Scientist: The target is an RdRp catalytic domain-containing protein from Piscirickettsiaceae.

Target sequence: MNTLKNILAIFSIALLLSACGDDNATSNSDKVFKITGVFGIKLGDKGQGLPSGYINDNKPFDFTPNTAHKNFNSYTISVTPNTHMIYGIKMTSSSDLSKTSCKEQRDEIVKETLATLGDTSALKVSEDGNQWKIREDNQRSIIIDCELALTPKTRQLVMIVSDTSLSKLSYVEWSKHQDDITKPQ

Starting minibinder: MSRRRRRVVIKAYLPDGDIAYAVVPGDDVTAEELLEEGRELFPSAVGDFIIYEDPEEVLAEIR

Predicted complex (target, then binder):
Amino acid sequence: MNTLKNILAIFSIALLLSACGDDNATSNSDKVFKITGVFGIKLGDKGQGLPSGYINDNKPFDFTPNTAHKNFNSYTISVTPNTHMIYGIKMTSSSDLSKTSCKEQRDEIVKETLATLGDTSALKVSEDGNQWKIREDNQRSIIIDCELALTPKTRQLVMIVSDTSLSKLSYVEWSKHQDDITKPQ
Amino acid sequence: MSRRRRRVVIKAYLPDGDIAYAVVPGDDVTAEELLEEGRELFPSAVGDFIIYEDPEEVLAEIR
């Protein structure tokens, strides 16, 4: 069922080629994002308190938010497996919300998020059914979603903040590690 | 036998704001095995995965 039609190796190479555009006017080619992170965690920072070395399962890690939000009870980061750069931040509620209650909480989080971002004219903001998406330069995004929970007819509020360039670095690091462990000498 | 022929849905959040779904066999697998399969299917996913035991609810949501 899955079709591998994606030719995304370009992002790894494009990251290197983008460095060619930096010159003595470094601030003019430095990208400044409105979407930087949440709860005291910044995308692109190195994860703290993680195991040393390669992280095999690419599994998320808990973090303590700088200020907890009443709607969330789980706070995790996703990091690049070799360099431990934060490419994703995920928050979830309890998984016992009604659809109506989840949508009310979702809309509250959306309102707070847009207020924190300020001028969103350069962002792509959309709603698609149960989720809101806020996208910046096709590289950073915020998703706020009411996903089906495991208990029937219940929902879980989810918020995700992420960076596609760092996630592609994560894929490159994983792929290189797979090559390294399958090459006997 | 037929009561054990279940399919489950692995849901993943992707970094560009997309959501991906995979339907996989659910019989005789642990939750950890399903999460590992999700990591193989979606190595750049953000956070861990949601595993739905009832594909019908997910299909209704997609429509």

All structures and binding outcomes here come from computational predictions, not measurements.

What does I19L do, in the binder's second strand?

Colleague: Predicted affinity is essentially unchanged, so the parent sequence stays. I19 only grazes the target's Q131 and D145, and leucine just brushes Q131. Binder residues D16 and D18 lose their bonds to the target's R135, with no evident cost.

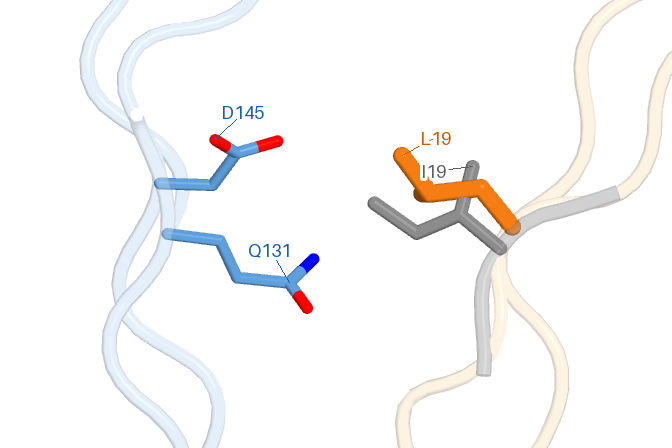
I19L beside target Q131 and D145, with the old side chain gray, the new one orange and target residues blue. The close-ups each come from a single predicted structure, whose polar contacts are dashed; the description keeps to bonds found in a majority of the models.

Scientist: And K11Q, in the first strand?

Colleague: It underperforms in silico. Lysine forms salt bridges with the target's D145 and E147, whereas the glutamine variant cannot be placed reliably on the target. Those acidic residues probably need a positive partner.

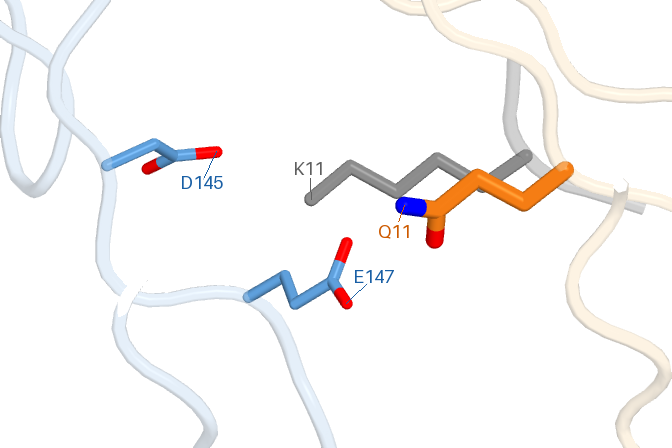
K11Q with target D145 and E147.

Scientist: What about D18N, in the second strand?

Colleague: Predicted affinity increases, and this variant becomes the parent sequence. A salt bridge with the target's R135 gives way to a hydrogen bond. A neutral amide may be cheaper to shield from water than a carboxylate, though the contacts alone don't explain the gain.

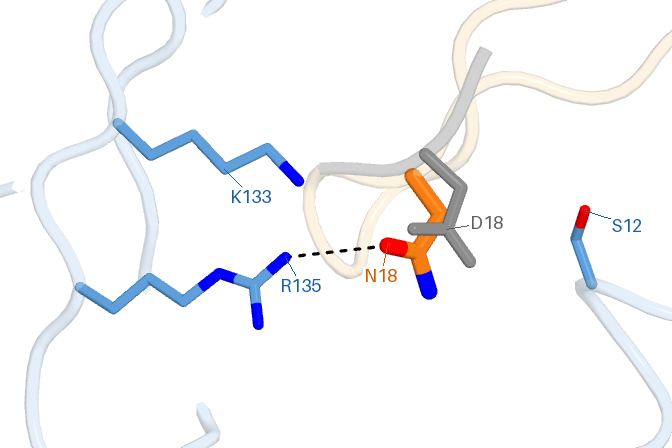
D18N with target K133 and R135.

Scientist: How does A45G fare, in the loop before the third strand?

Colleague: It is predicted to impair binding. The backbone hydrogen bond to the target's Y87 survives, so the contacts offer no cause. Glycine may make the loop more flexible and costlier to order.

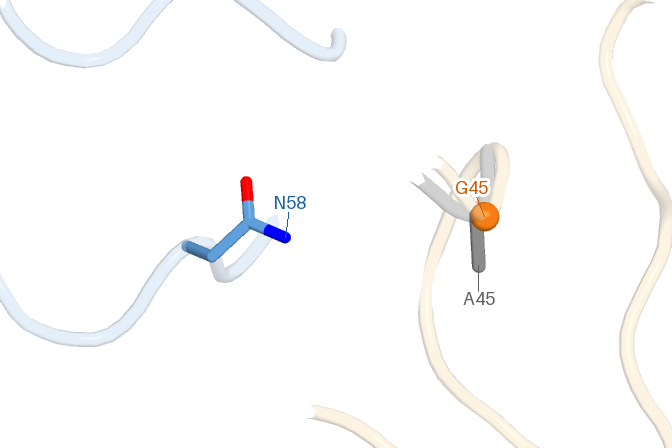
A45G near target N58.

Scientist: What happens with Y52L, in the third strand?

Colleague: Predicted affinity decreases. Tyrosine hydrogen-bonds to the backbone of the target's L148 and rests against L148 and L150. Leucine keeps only the packing with L148. New contacts from binder Y13 to target I143 and binder E53 to target L150 apparently don't compensate.

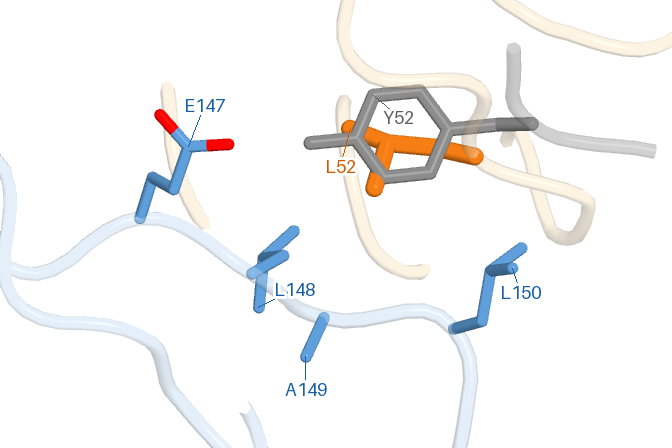
Y52L with target L148 and L150.

Scientist: And Y13R, in the first strand?

Colleague: This variant underperforms in silico. Tyrosine hydrogen-bonds to the target's D145 and E147 while lying against them, V158 and I160. Arginine makes salt bridges with those acids and a hydrogen bond to Q131, but stops packing against E147 and V158. The binder's K11 also loses its salt bridge to D145. The ring probably suits this partly hydrophobic surface better than an extra charge competing with K11.

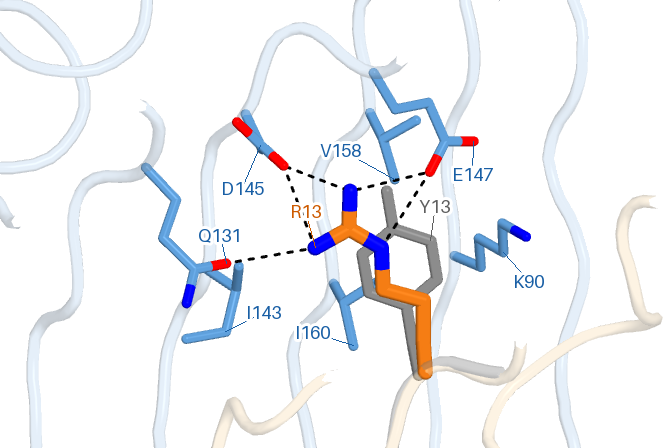
Y13R with target Q131, D145, E147, V158 and I160.

Scientist: What does E61K do, in the second helix?

Colleague: It is predicted to diminish binding sharply. Glutamate forms a salt bridge with the target's R155 and a hydrogen bond with N130. Lysine still touches the target's L148, but loses those bonds and puts a positive charge near R155, likely turning attraction into repulsion.

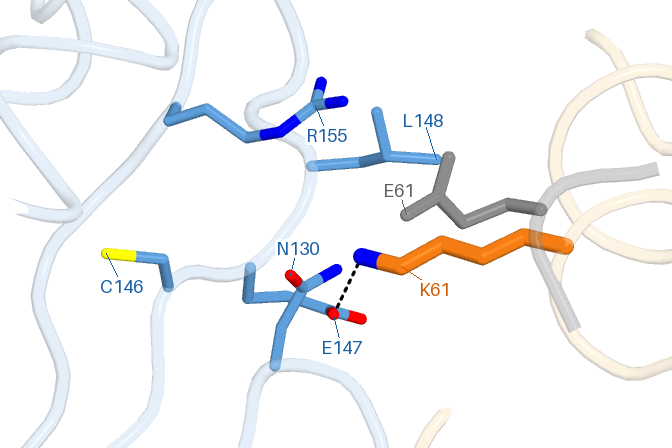
E61K with target N130, L148 and R155.

Scientist: How about P15R, in the loop between the first two strands?

Colleague: Predicted affinity decreases steeply. Proline nestles against the target's Y87, T164 and S167, and its backbone hydrogen-bonds to S141 and S162. With arginine, no dependable binding arrangement emerges. A long, charged side chain may fit poorly here, and the turn may need proline's rigidity.

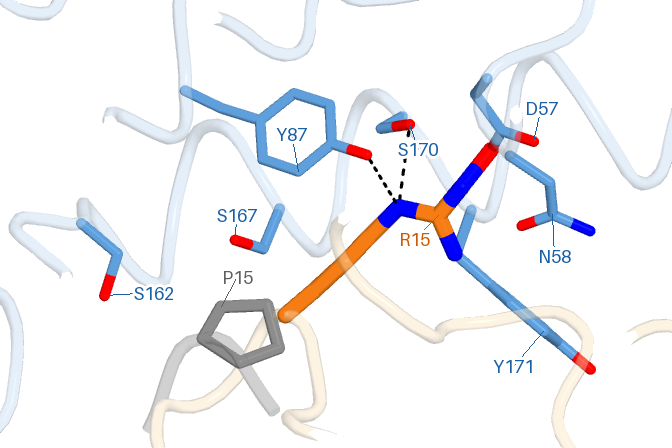
P15R with target Y87, S162 and S167.

Scientist: And V46L, in the loop before the third strand?

Colleague: The mutation is predicted to impair binding. Valine sits against the target's Y87, G88 and I160, and leucine trades G88 for S162. Binder residues P15, S44 and A45 lose hydrogen bonds to target S141, S167 and Y87, respectively. The larger side chain seems to push its neighbors out of position, outweighing a little new packing elsewhere.

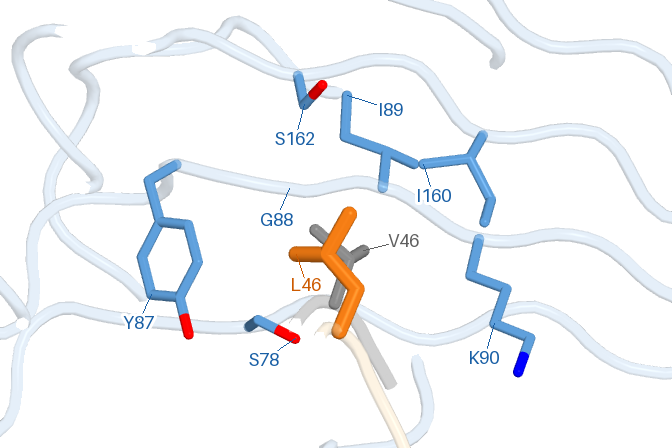
V46L with target Y87, G88, I160 and S162.

Scientist: What about S44T, in that same loop?

Colleague: It outperforms in silico and joins D18N in the parent sequence. Serine hydrogen-bonds to the backbone of the target's S167. Threonine instead packs against S167, S170 and Y171, while the binder's I50 gains contact with target L150. The added methyl group plausibly gives a closer fit against the target's helix.

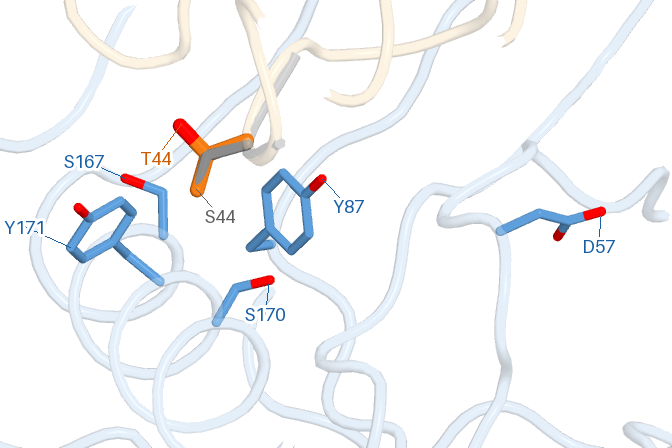
S44T with target S167, S170 and Y171.

Scientist: How does P15K fare?

Colleague: Predicted affinity falls sharply. As with arginine, the model finds no convincing placement, where proline has close packing with the target's Y87, T164 and S167 and backbone bonds to S141 and S162. Either lost rigidity or added bulk and charge could be responsible.

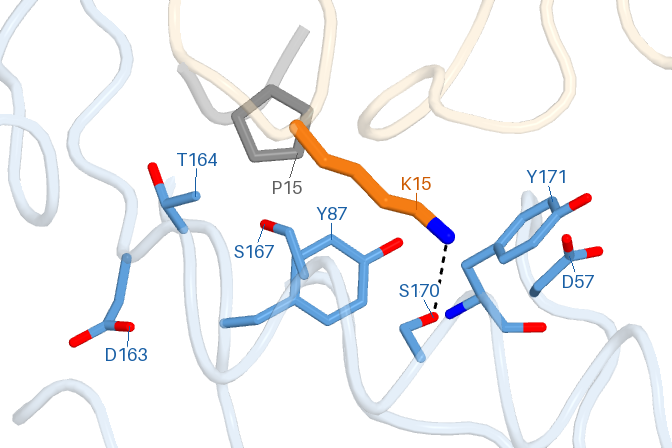
P15K with target Y87, T164 and S167.

Scientist: What if N18D restores the original aspartate?

Colleague: That is predicted to diminish binding, so asparagine stays. Its hydrogen bonds to the target's K133 and R135 are replaced by a salt bridge with K133. Despite some new contacts elsewhere, binder D48 loses its backbone bond to target K90, and binder I50 leaves target L150. The amide is again favored, even beside positive charges.

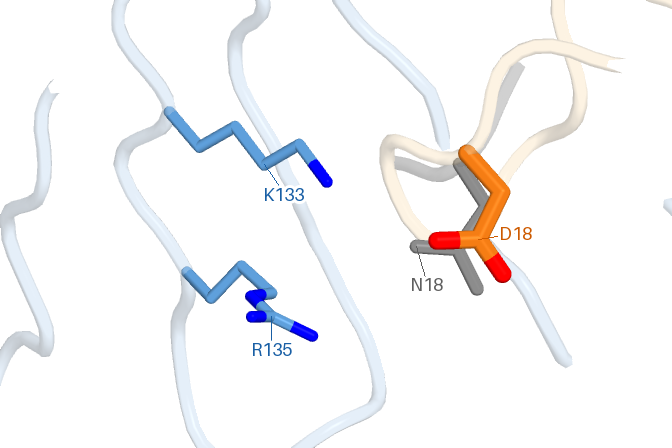
N18D with target K133 and R135.

Scientist: And K11Q, now that the parent sequence has N18 and T44?

Colleague: It underperforms in silico by a wide margin. Glutamine only skims the target's E147, the salt bridges to D145 and E147 disappear, and binder I50 again loses target L150. This supports a need for positive charge at position 11.

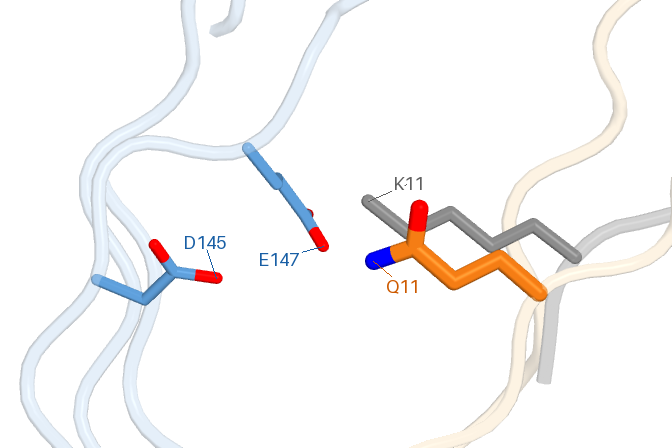
K11Q beside target D145 and E147.

Scientist: What does Y52F do?

Colleague: Predicted affinity decreases. Phenylalanine packs against the target's L148 and L150 but cannot hydrogen-bond to the L148 backbone, and binder I50 loses its L150 contact. Leucine lacks that hydrogen bond too, which suggests that tyrosine's hydroxyl matters.

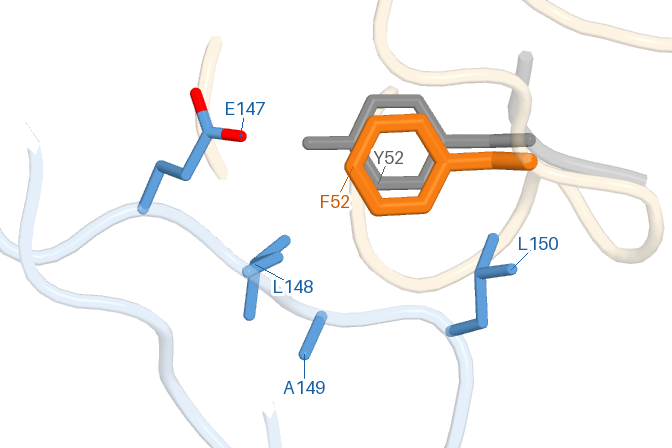
Y52F with target L148 and L150.

Scientist: How about G17E, in the second strand?

Colleague: It is predicted to impair binding. Glycine's backbone hydrogen-bonds to the target's R135. Glutamate exchanges that for a salt bridge with R135 and packing against K133, R135 and I143, while target L150 switches from binder I50 to Y52. Glycine may allow a close approach or a backbone shape that these added contacts cannot make up for.

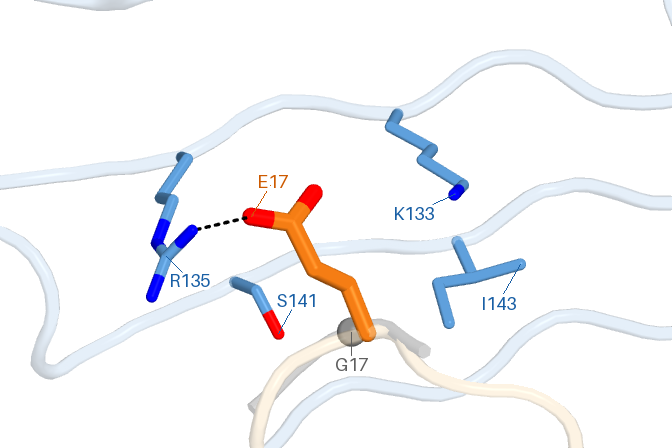
G17E with target K133, R135 and I143.

Scientist: And E61D, in the second helix?

Colleague: This mutation is predicted to boost binding and is carried into the parent sequence. Aspartate keeps the salt bridge with the target's R155 and the hydrogen bond to N130, and adds packing against L148. Glutamate touches L148 in an earlier model too, so that explanation is uncertain. The shorter side chain may hold the charge in place with less loss of freedom.

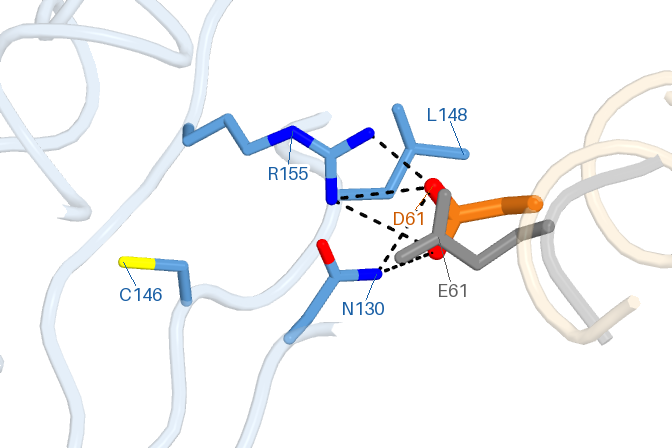
E61D with target N130, L148 and R155.

Scientist: What happens with L35Q, in the first helix?

Colleague: Predicted affinity increases, and the mutation is kept. Neither leucine nor glutamine makes lasting contact with the target. Binder R39 gains packing against target K59, while binder T44 loses target S170. Any benefit is probably indirect, and these shifts don't clearly account for it.

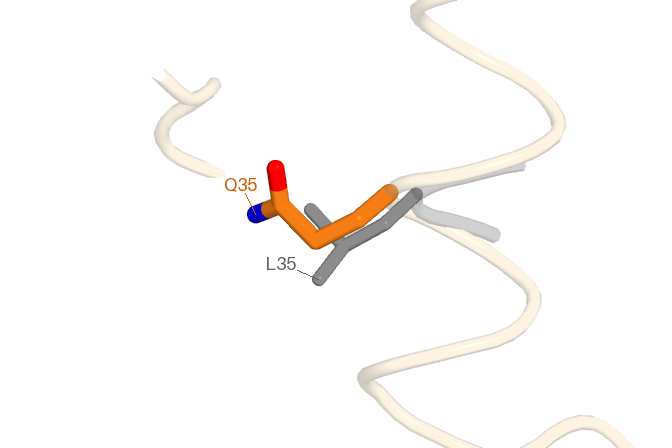
L35Q, with no target residue close enough to be drawn.

Scientist: Which design comes out best overall?

Colleague: The one carrying D18N/L35Q/S44T/E61D. It far outperforms the starting design in silico, and its interface is predicted with confidence.

Final sequence: MSRRRRRVVIKAYLPDGNIAYAVVPGDDVTAEELQEEGRELFPTAVGDFIIYEDPEEVLADIR

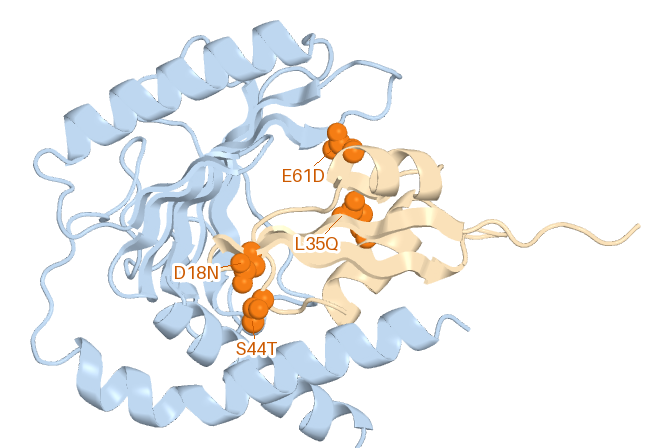
The final complex, with the target pale blue, the binder pale orange and the side chains changed by D18N/L35Q/S44T/E61D as orange spheres.

Scientist: What does this target want from a binder?

Colleague: The predictions favor matched charges at two sites: binder K11 against target D145 and E147, and an acid at binder position 61, preferably aspartate, against target R155. They favor tyrosines that combine packing with hydrogen bonding: Y13 over the target's D145, E147, V158 and I160, and Y52 at its L148.

The binder's loops do best with compact residues: P15 against target Y87, T164 and S167, T44 against S167 and Y171, A45 at Y87, and V46 against G88 and I160. Near the target's K133 and R135, the preference is for binder G17 and a neutral N18. Glutamine is favored over leucine at binder position 35, for unclear reasons.

The predictions argue against neutralizing K11, reversing the charge at 61, putting long basic residues at 15, dropping the hydroxyl at 52, loosening the loop with glycine at 45, or enlarging V46. Nor is a new salt bridge enough: arginine at 13, glutamate at 17 and aspartate at 18 each form salt bridges, yet each is predicted to diminish binding.